A leucine on one of the target's helices sits at the center of this site, under a cluster of phenylalanines from a nanobody. The target is a DUF2653 domain-containing protein from Bacillales. Every structure and binding effect here is a model's prediction, and experiments could tell a different story.

Target sequence: MAQIINEQDIINAICLSQAYYKNIRPEDVLVELTYDDDAGFGAEVDVKGQIEMLNTAAMIGALRVWIKDVLHGDPFSTGIELVLEDEQGIIAILS

Starting nanobody: EVQLVESGGGLVQAGGSLRLSCVASGITSSLNAAAWYRQPPGNERDWVATIFYGFTFYADSVKGRFTVSRDNAKNTLYLQMNSLEPEDTATYYCWDQNRRIWGQGTLVTVSS

Predicted starting complex, target first:
Amino acid sequence: MAQIINEQDIINAICLSQAYYKNIRPEDVLVELTYDDDAGFGAEVDVKGQIEMLNTAAMIGALRVWIKDVLHGDPFSTGIELVLEDEQGIIAILS
Amino acid sequence: EVQLVESGGGLVQAGGSLRLSCVASGITSSLNAAAWYRQPPGNERDWVATIFYGFTFYADSVKGRFTVSRDNAKNTLYLQMNSLEPEDTATYYCWDQNRRIWGQGTLVTVSS
């Protein structure tokens, strides 16, 4: 009965984190999740034409905030595994 | 058949306060990601405030004066506007980000 954060909510978590740290509205943060055989999971973040790449650690950090403040769970006792699924895209499995 | 209906607009003196409401009807899903925009007469629609999964964000021009909030039980988004200035005169619109729909707007006029 593992809980899953779907691809859209991973994107929402990254949007929230970026908006908070940059003091901008979430609607200005465009996120595309990525997977690379060498670098692993990441995200391309576009804010008004300025593009940055987030690594896996940054993605996990955003998901821990989501677990704490949106899902009302304990981010430090919850395991997070990113998985690439054929139909569902990139998801996070919480344990 | 989802609709957003704003209310609470009106005429108010500078320095006064108003509370706007935006009621979502036609569905049971939440307004987790929603915003207020305003369109001053003869100008483009400007962002005012956003609520995004419990977090709030504000345009610099309204910080400290306006507060966005949400009542989950009533599926209603609020905008509390204090210390109103004539420059706040506009039609205020509610925006549901997940469904990409606008309300019809409510007019706020701040007289000096």
């Amino acid at each position: 009965m593992a809980q899953i954060i779907n691809e859209q909510d991973i994107i929402n978590a990254i949007c929230l984190s970026q908006a908070y740290y940059k003091n901008i509205r979430p609607e200005d943060v465009l996120v595309e999740l990525t997977y690379d055989d060498d670098a692993g999971f990441g995200a391309e973040v576009d804010v008004k034409g300025q593009i940055e790449m987030l690594n896996t650690a940054a993605m996990i950090g955003a998901l821990r905030v989501w677990i704490k403040d949106v899902l009302h769970g304990d981010p430090f006792s919850t395991g997070i595994e990113l998985v690439l699924e054929d139909e569902q895209g990139i998801i996070a499995i919480l344990s | 058949e989802v609709q957003l209906v704003e209310s609470g607009g009106g005429l108010v003196q500078a320095g006064g306060s108003l509370r706007l409401s935006c009621v979502a009807s036609g569905i049971t899903s939440s307004l987790n990601a929603a915003a207020w925009y305003r369109q001053p007469p003869g100008n483009e629609r400007d962002w005012v405030a956003t609520i995004f999964y419990g977090f709030t964000f504000y345009a610099d021009s309204v910080k400290g004066r306006f507060t966005v909030s949400r009542d989950n039980a009533k599926n209603t988004l609020y905008l509390q506007m204090n210390s109103l200035e004539p420059e706040d005169t506009a039609t205020y619109y509610c925006w549901d980000q997940n469904r990409r729909i606008w309300g019809q707007g409510t007019l706020v006029t701040v007289s000096s």

Residues are numbered sequentially along each chain, without an antibody numbering scheme. That leucine is L16, and the phenylalanines belong to the binder's CDR2 loop. Binder F52 also touches target N12, C15 and P26, F55 reaches D69, and F57 covers A19 and P26. Binder Y53 hydrogen-bonds to target N12 and rests against W66 and V70, while T50 hydrogen-bonds to E27 beside P26. In CDR3, Q97 lies against target E27, and framework residues Y37 and W47 meet target R25. This design is the first running best.

The first design, F55N with W95F, scores below the start. Binder N55 keeps contact with target L16 and hydrogen-bonds to Y20, but lets go of D69. In CDR3, W95 only grazed target E27, and F95 makes no lasting contact. The new hydrogen bond may be poor compensation for a lost ring, though either substitution could be responsible.

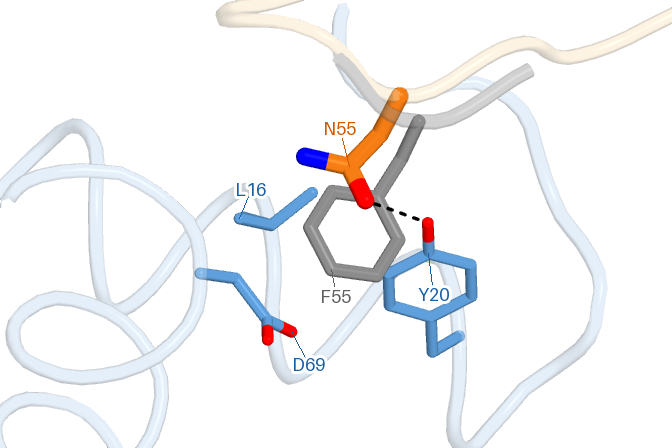
F55N near target L16, Y20 and D69, with the old side chain gray, the new one orange and target residues blue. The close-ups each come from a single predicted structure, whose polar contacts are dashed; the text follows the consensus of the predictions, so the two can differ.

F55E with Q97Y also scores below the running best. Binder E55 still touches target L16 but loses D69, Y97 lies on E27 as the glutamine did, and F57 gains I24 and R25. A carboxylate is plausibly an awkward neighbor for both a leucine and an aspartate.

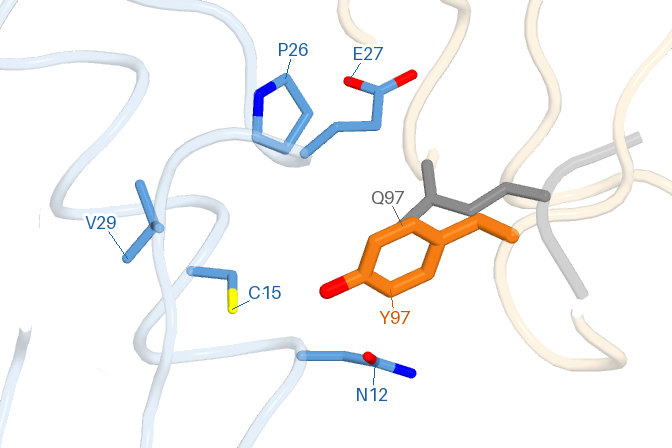
Q97Y with target N12, C15, P26, E27 and V29.

Pairing G54S with F55I gives a design that scores far below the start. The model cannot place it reliably, so there are no new contacts to read. The ring on target L16 is gone, and although binder G54 had no stable contact, glycine can allow backbone turns that serine resists.

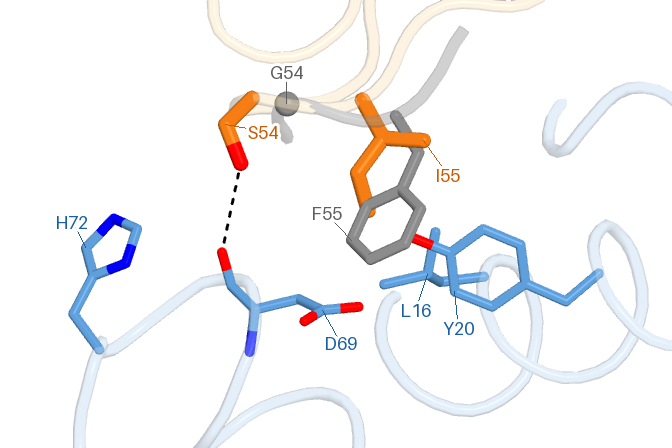
F55I and G54S near target L16, Y20, D69 and H72.

T50S, F52Y and F57Y together score far below the running best, with no dependable binding mode. The changes look mild, but they remove a methyl group near target P26 and add hydroxyls to rings that lay on L16 and P26, where polar groups may be hard to accommodate.

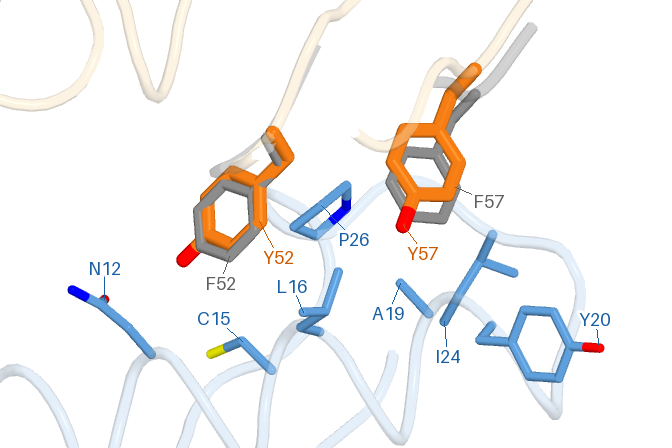
F52Y and F57Y among target N12, C15, L16, A19, Y20, I24 and P26.

With T50I, F52H and F55L, the design scores far below the start and its placement is uncertain. Isoleucine cannot make the hydrogen bond from binder T50 to target E27, and histidine is more polar than the ring that covered C15 and L16. The effects cannot be separated.

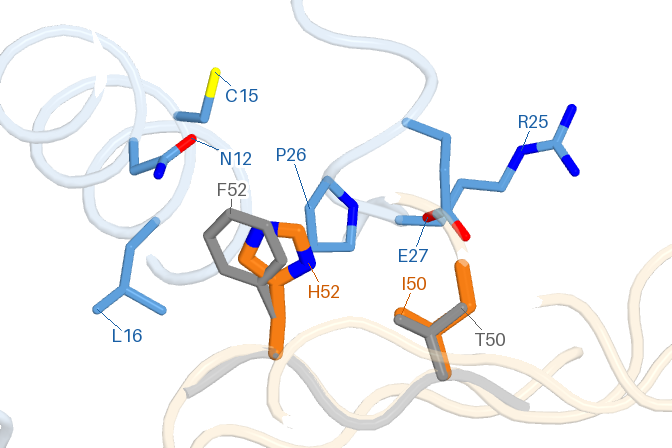
F52H and T50I, laid onto the earlier pose, with target N12, C15, L16, R25, P26 and E27.

F55Y, T56I and Q97L together score above the start. Binder Y55 keeps target L16 and D69, adds Y20, and forms a hydrogen bond to D69. Position 56 has no lasting contact before or after, and L97 lies on target E27 as Q97 did. The tyrosine is the most visible explanation, though it is not tested alone. All three substitutions carry forward into the new running best.

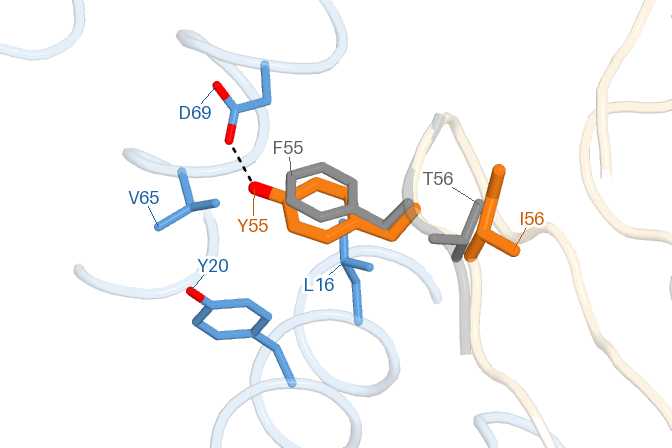
F55Y and T56I near target L16, Y20, V65 and D69.

The design with T50E and F52I scores far below this running best and has no trustworthy pose. A glutamate replaces the hydrogen-bond partner of target E27, which could set like charges against each other, and isoleucine lacks the broad face that spanned N12, C15, L16 and P26.

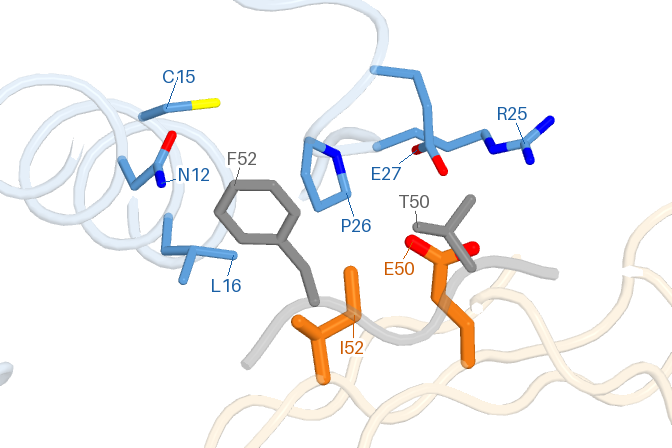
F52I and T50E with target N12, C15, L16, R25, P26 and E27.

Next come Y53P, F57V and L97I, which score far below the running best. The model finds no convincing fit. Proline removes the binder's hydrogen bond to target N12 and its ring against W66 and V70, while valine probably covers less of A19 and P26.

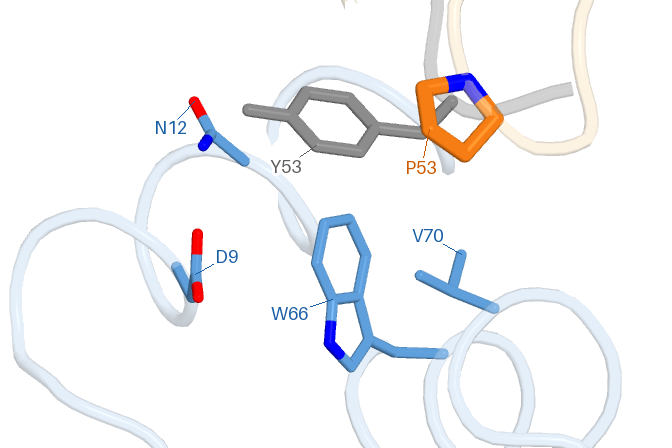
Y53P, laid onto the earlier pose, near target D9, N12, W66 and V70.

F52S, Y53F and Y55F likewise score far below the running best, leaving the pose unresolved. Both binder tyrosines lose their hydroxyls, near target N12 and D69. Since the starting design docks with F55, suspicion falls more on the other substitutions, particularly the small serine replacing F52.

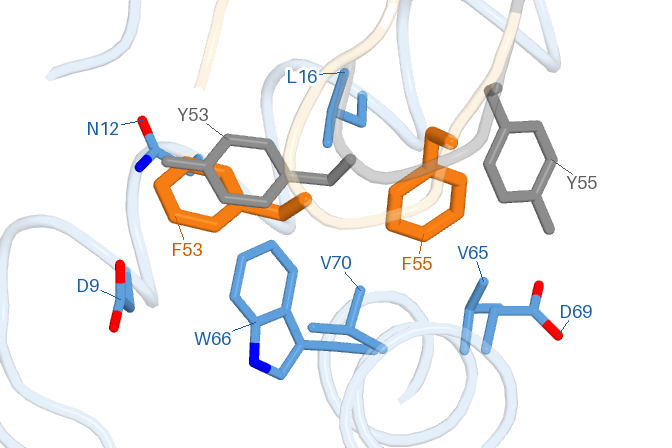
Y55F and Y53F with target D9, N12, L16, V65, W66, D69 and V70.

Combining G54S with L97F yields a design that scores far below the running best and cannot be placed with confidence. Only binder L97 had a steady contact, with target E27, so contacts explain little. Both designs containing S54 have lost their pose, hinting that the loop needs its glycine.

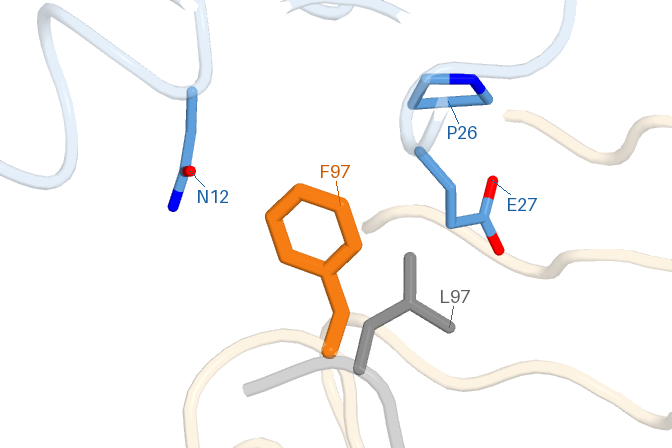
L97F beside target N12, P26 and E27.

For T50S with F52E, the score is far below the running best, and no reliable pose emerges. Serine could in principle keep the hydrogen bond to target E27. The likelier problem is a charge where binder F52 lay on the nonpolar surface of C15, L16 and P26.

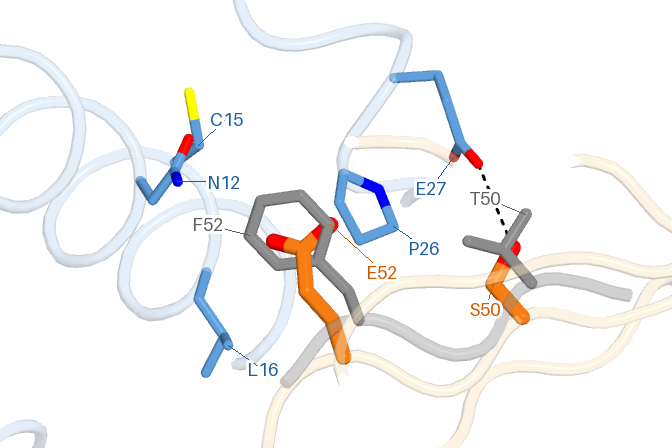
F52E and T50S with target N12, C15, L16, P26 and E27.

Y53N, Y55D and L97N produce a design scoring far below the running best, again without a clear placement. Short polar side chains replace the binder's rings on target W66, V70, L16 and Y20, presumably burying less nonpolar surface. Binder D55 might also repel target D69.

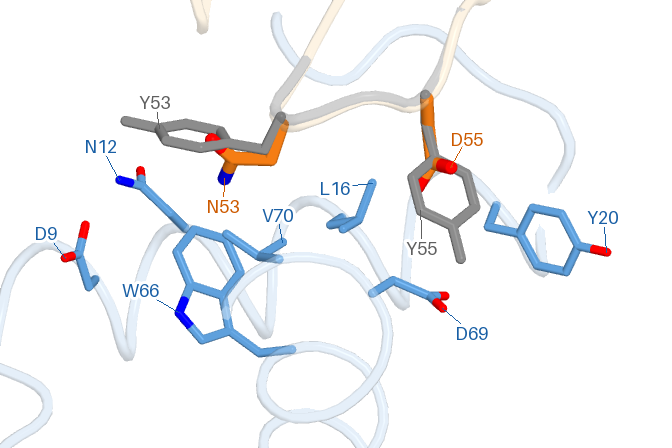
Y55D and Y53N, laid onto the earlier pose, with target D9, N12, L16, Y20, W66, D69 and V70.

The set T50F, F52Y and Y55W scores far below the running best, and its docking is doubtful. All three side chains grow, which may crowd target L16 and P26. The hydroxyls that bonded to target E27 and D69 also disappear.

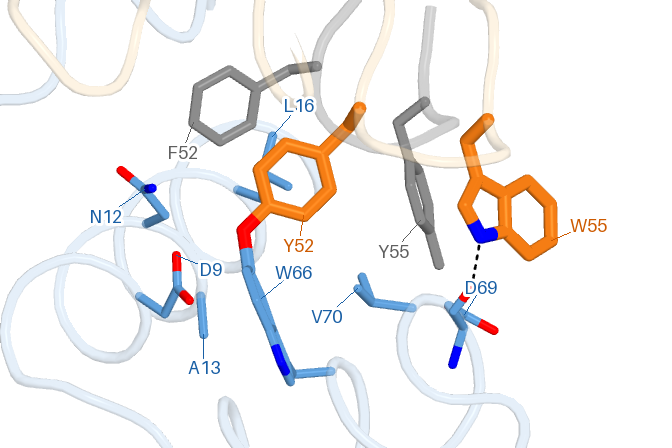
F52Y and Y55W with target D9, N12, A13, L16, W66, D69 and V70.

A design carrying F52E, Y53V and F57W scores far below the running best, with no credible pose. It puts a charge where the binder met target L16, gives up the Y53 hydrogen bond to N12 and enlarges the ring over A19. Any of these could be costly.

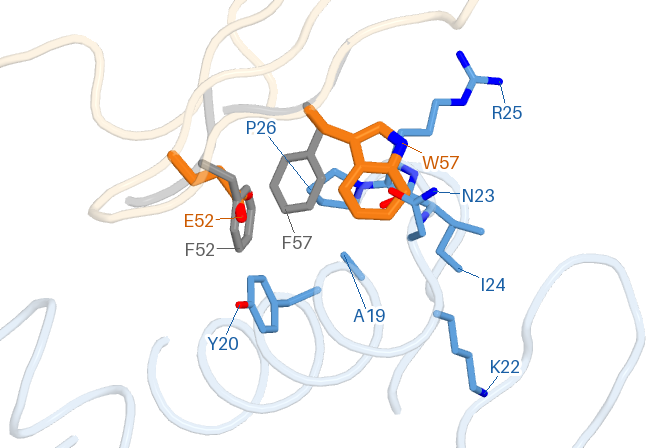
F57W and F52E, laid onto the earlier pose, with target A19, Y20, K22, N23, I24, R25 and P26.

Y53D with F57Y scores far below the running best, and the nanobody is predicted to bind in a different pose. Binder D53 has no stable contact. Y57 leaves target L16, A19 and P26 to hydrogen-bond with D9 and N12 and lie against W66 and V70, roughly where Y53 had been. New hydrogen bonds need not improve a design when the original arrangement is lost.

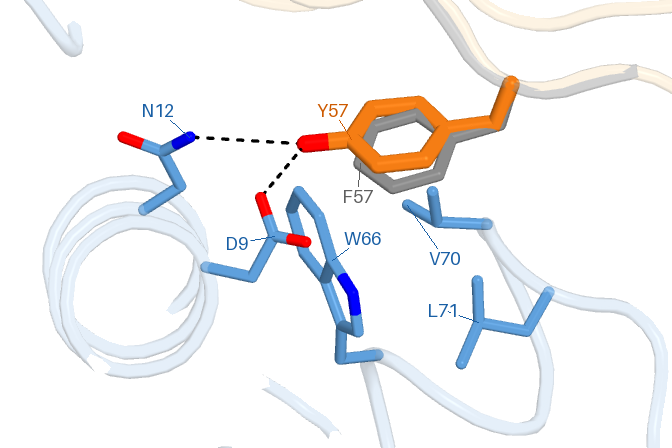
F57Y, with the old binder laid onto the new pose, near target D9, N12, W66, V70 and L71.

Y55L with L97W scores far above the running best, and both substitutions are kept. Binder L55 gives up target D69 and its hydrogen bond, settling on L16, A19 and Y20, a patch that suits a nonpolar side chain. W97 keeps target E27, adds P26 and hydrogen-bonds to N12, combining a broad ring with an NH donor. Elsewhere, binder Y53 gains L16 and F57 gains I24 and R25, while Y37 loses its hydrogen bond to R25. Neither substitution can take sole credit. L55 also appeared in a much poorer design, which suggests that it cannot make up for changes to T50 and F52.

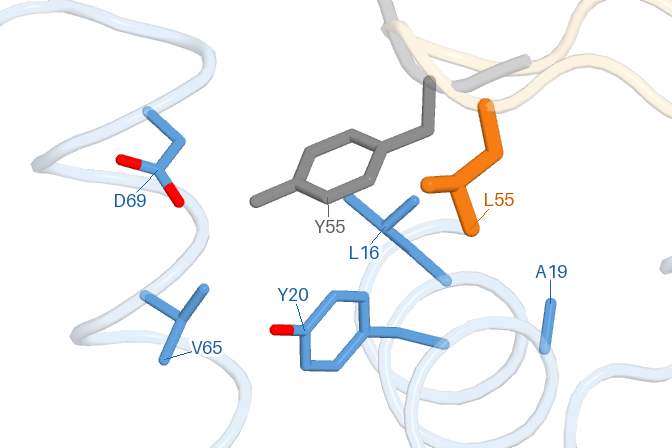
Y55L near target L16, A19, Y20, V65 and D69.

This design is the overall best. It differs from the start by F55L, T56I and Q97W, scores far above it, and has a confidently predicted interface, in which binder N98 also hydrogen-bonds to target N12.

Final nanobody: EVQLVESGGGLVQAGGSLRLSCVASGITSSLNAAAWYRQPPGNERDWVATIFYGLIFYADSVKGRFTVSRDNAKNTLYLQMNSLEPEDTATYYCWDWNRRIWGQGTLVTVSS

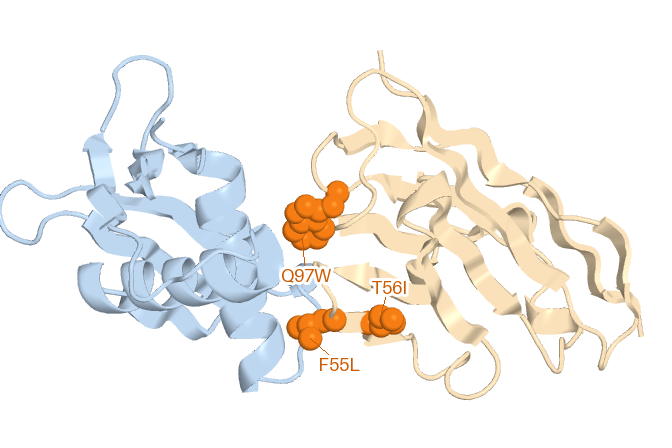
The final complex, with the target pale blue, the binder pale orange and side chains that differ from the start as orange spheres.

The predictions favor nonpolar cover over target L16, A19, Y20 and P26, with hydrogen bonds to N12 and E27. On the binder, that means phenylalanines at 52 and 57, a small hydroxyl-bearing threonine at 50, and a tyrosine at 53 that bonds to target N12 while resting on W66 and V70. G54 seems worth keeping for the loop's shape. Every design altering one of these positions scores far lower, although each carries other substitutions too.

Positions 55 and 97 offer room to improve. Leucine at 55 with tryptophan at 97 is the favored pair, and a hydrogen bond to target D69 appears dispensable. I56 has no demonstrated role. The predictions argue against charged or small polar side chains over target L16, an acid facing E27, and assuming that tyrosine can stand in for F52 or F57.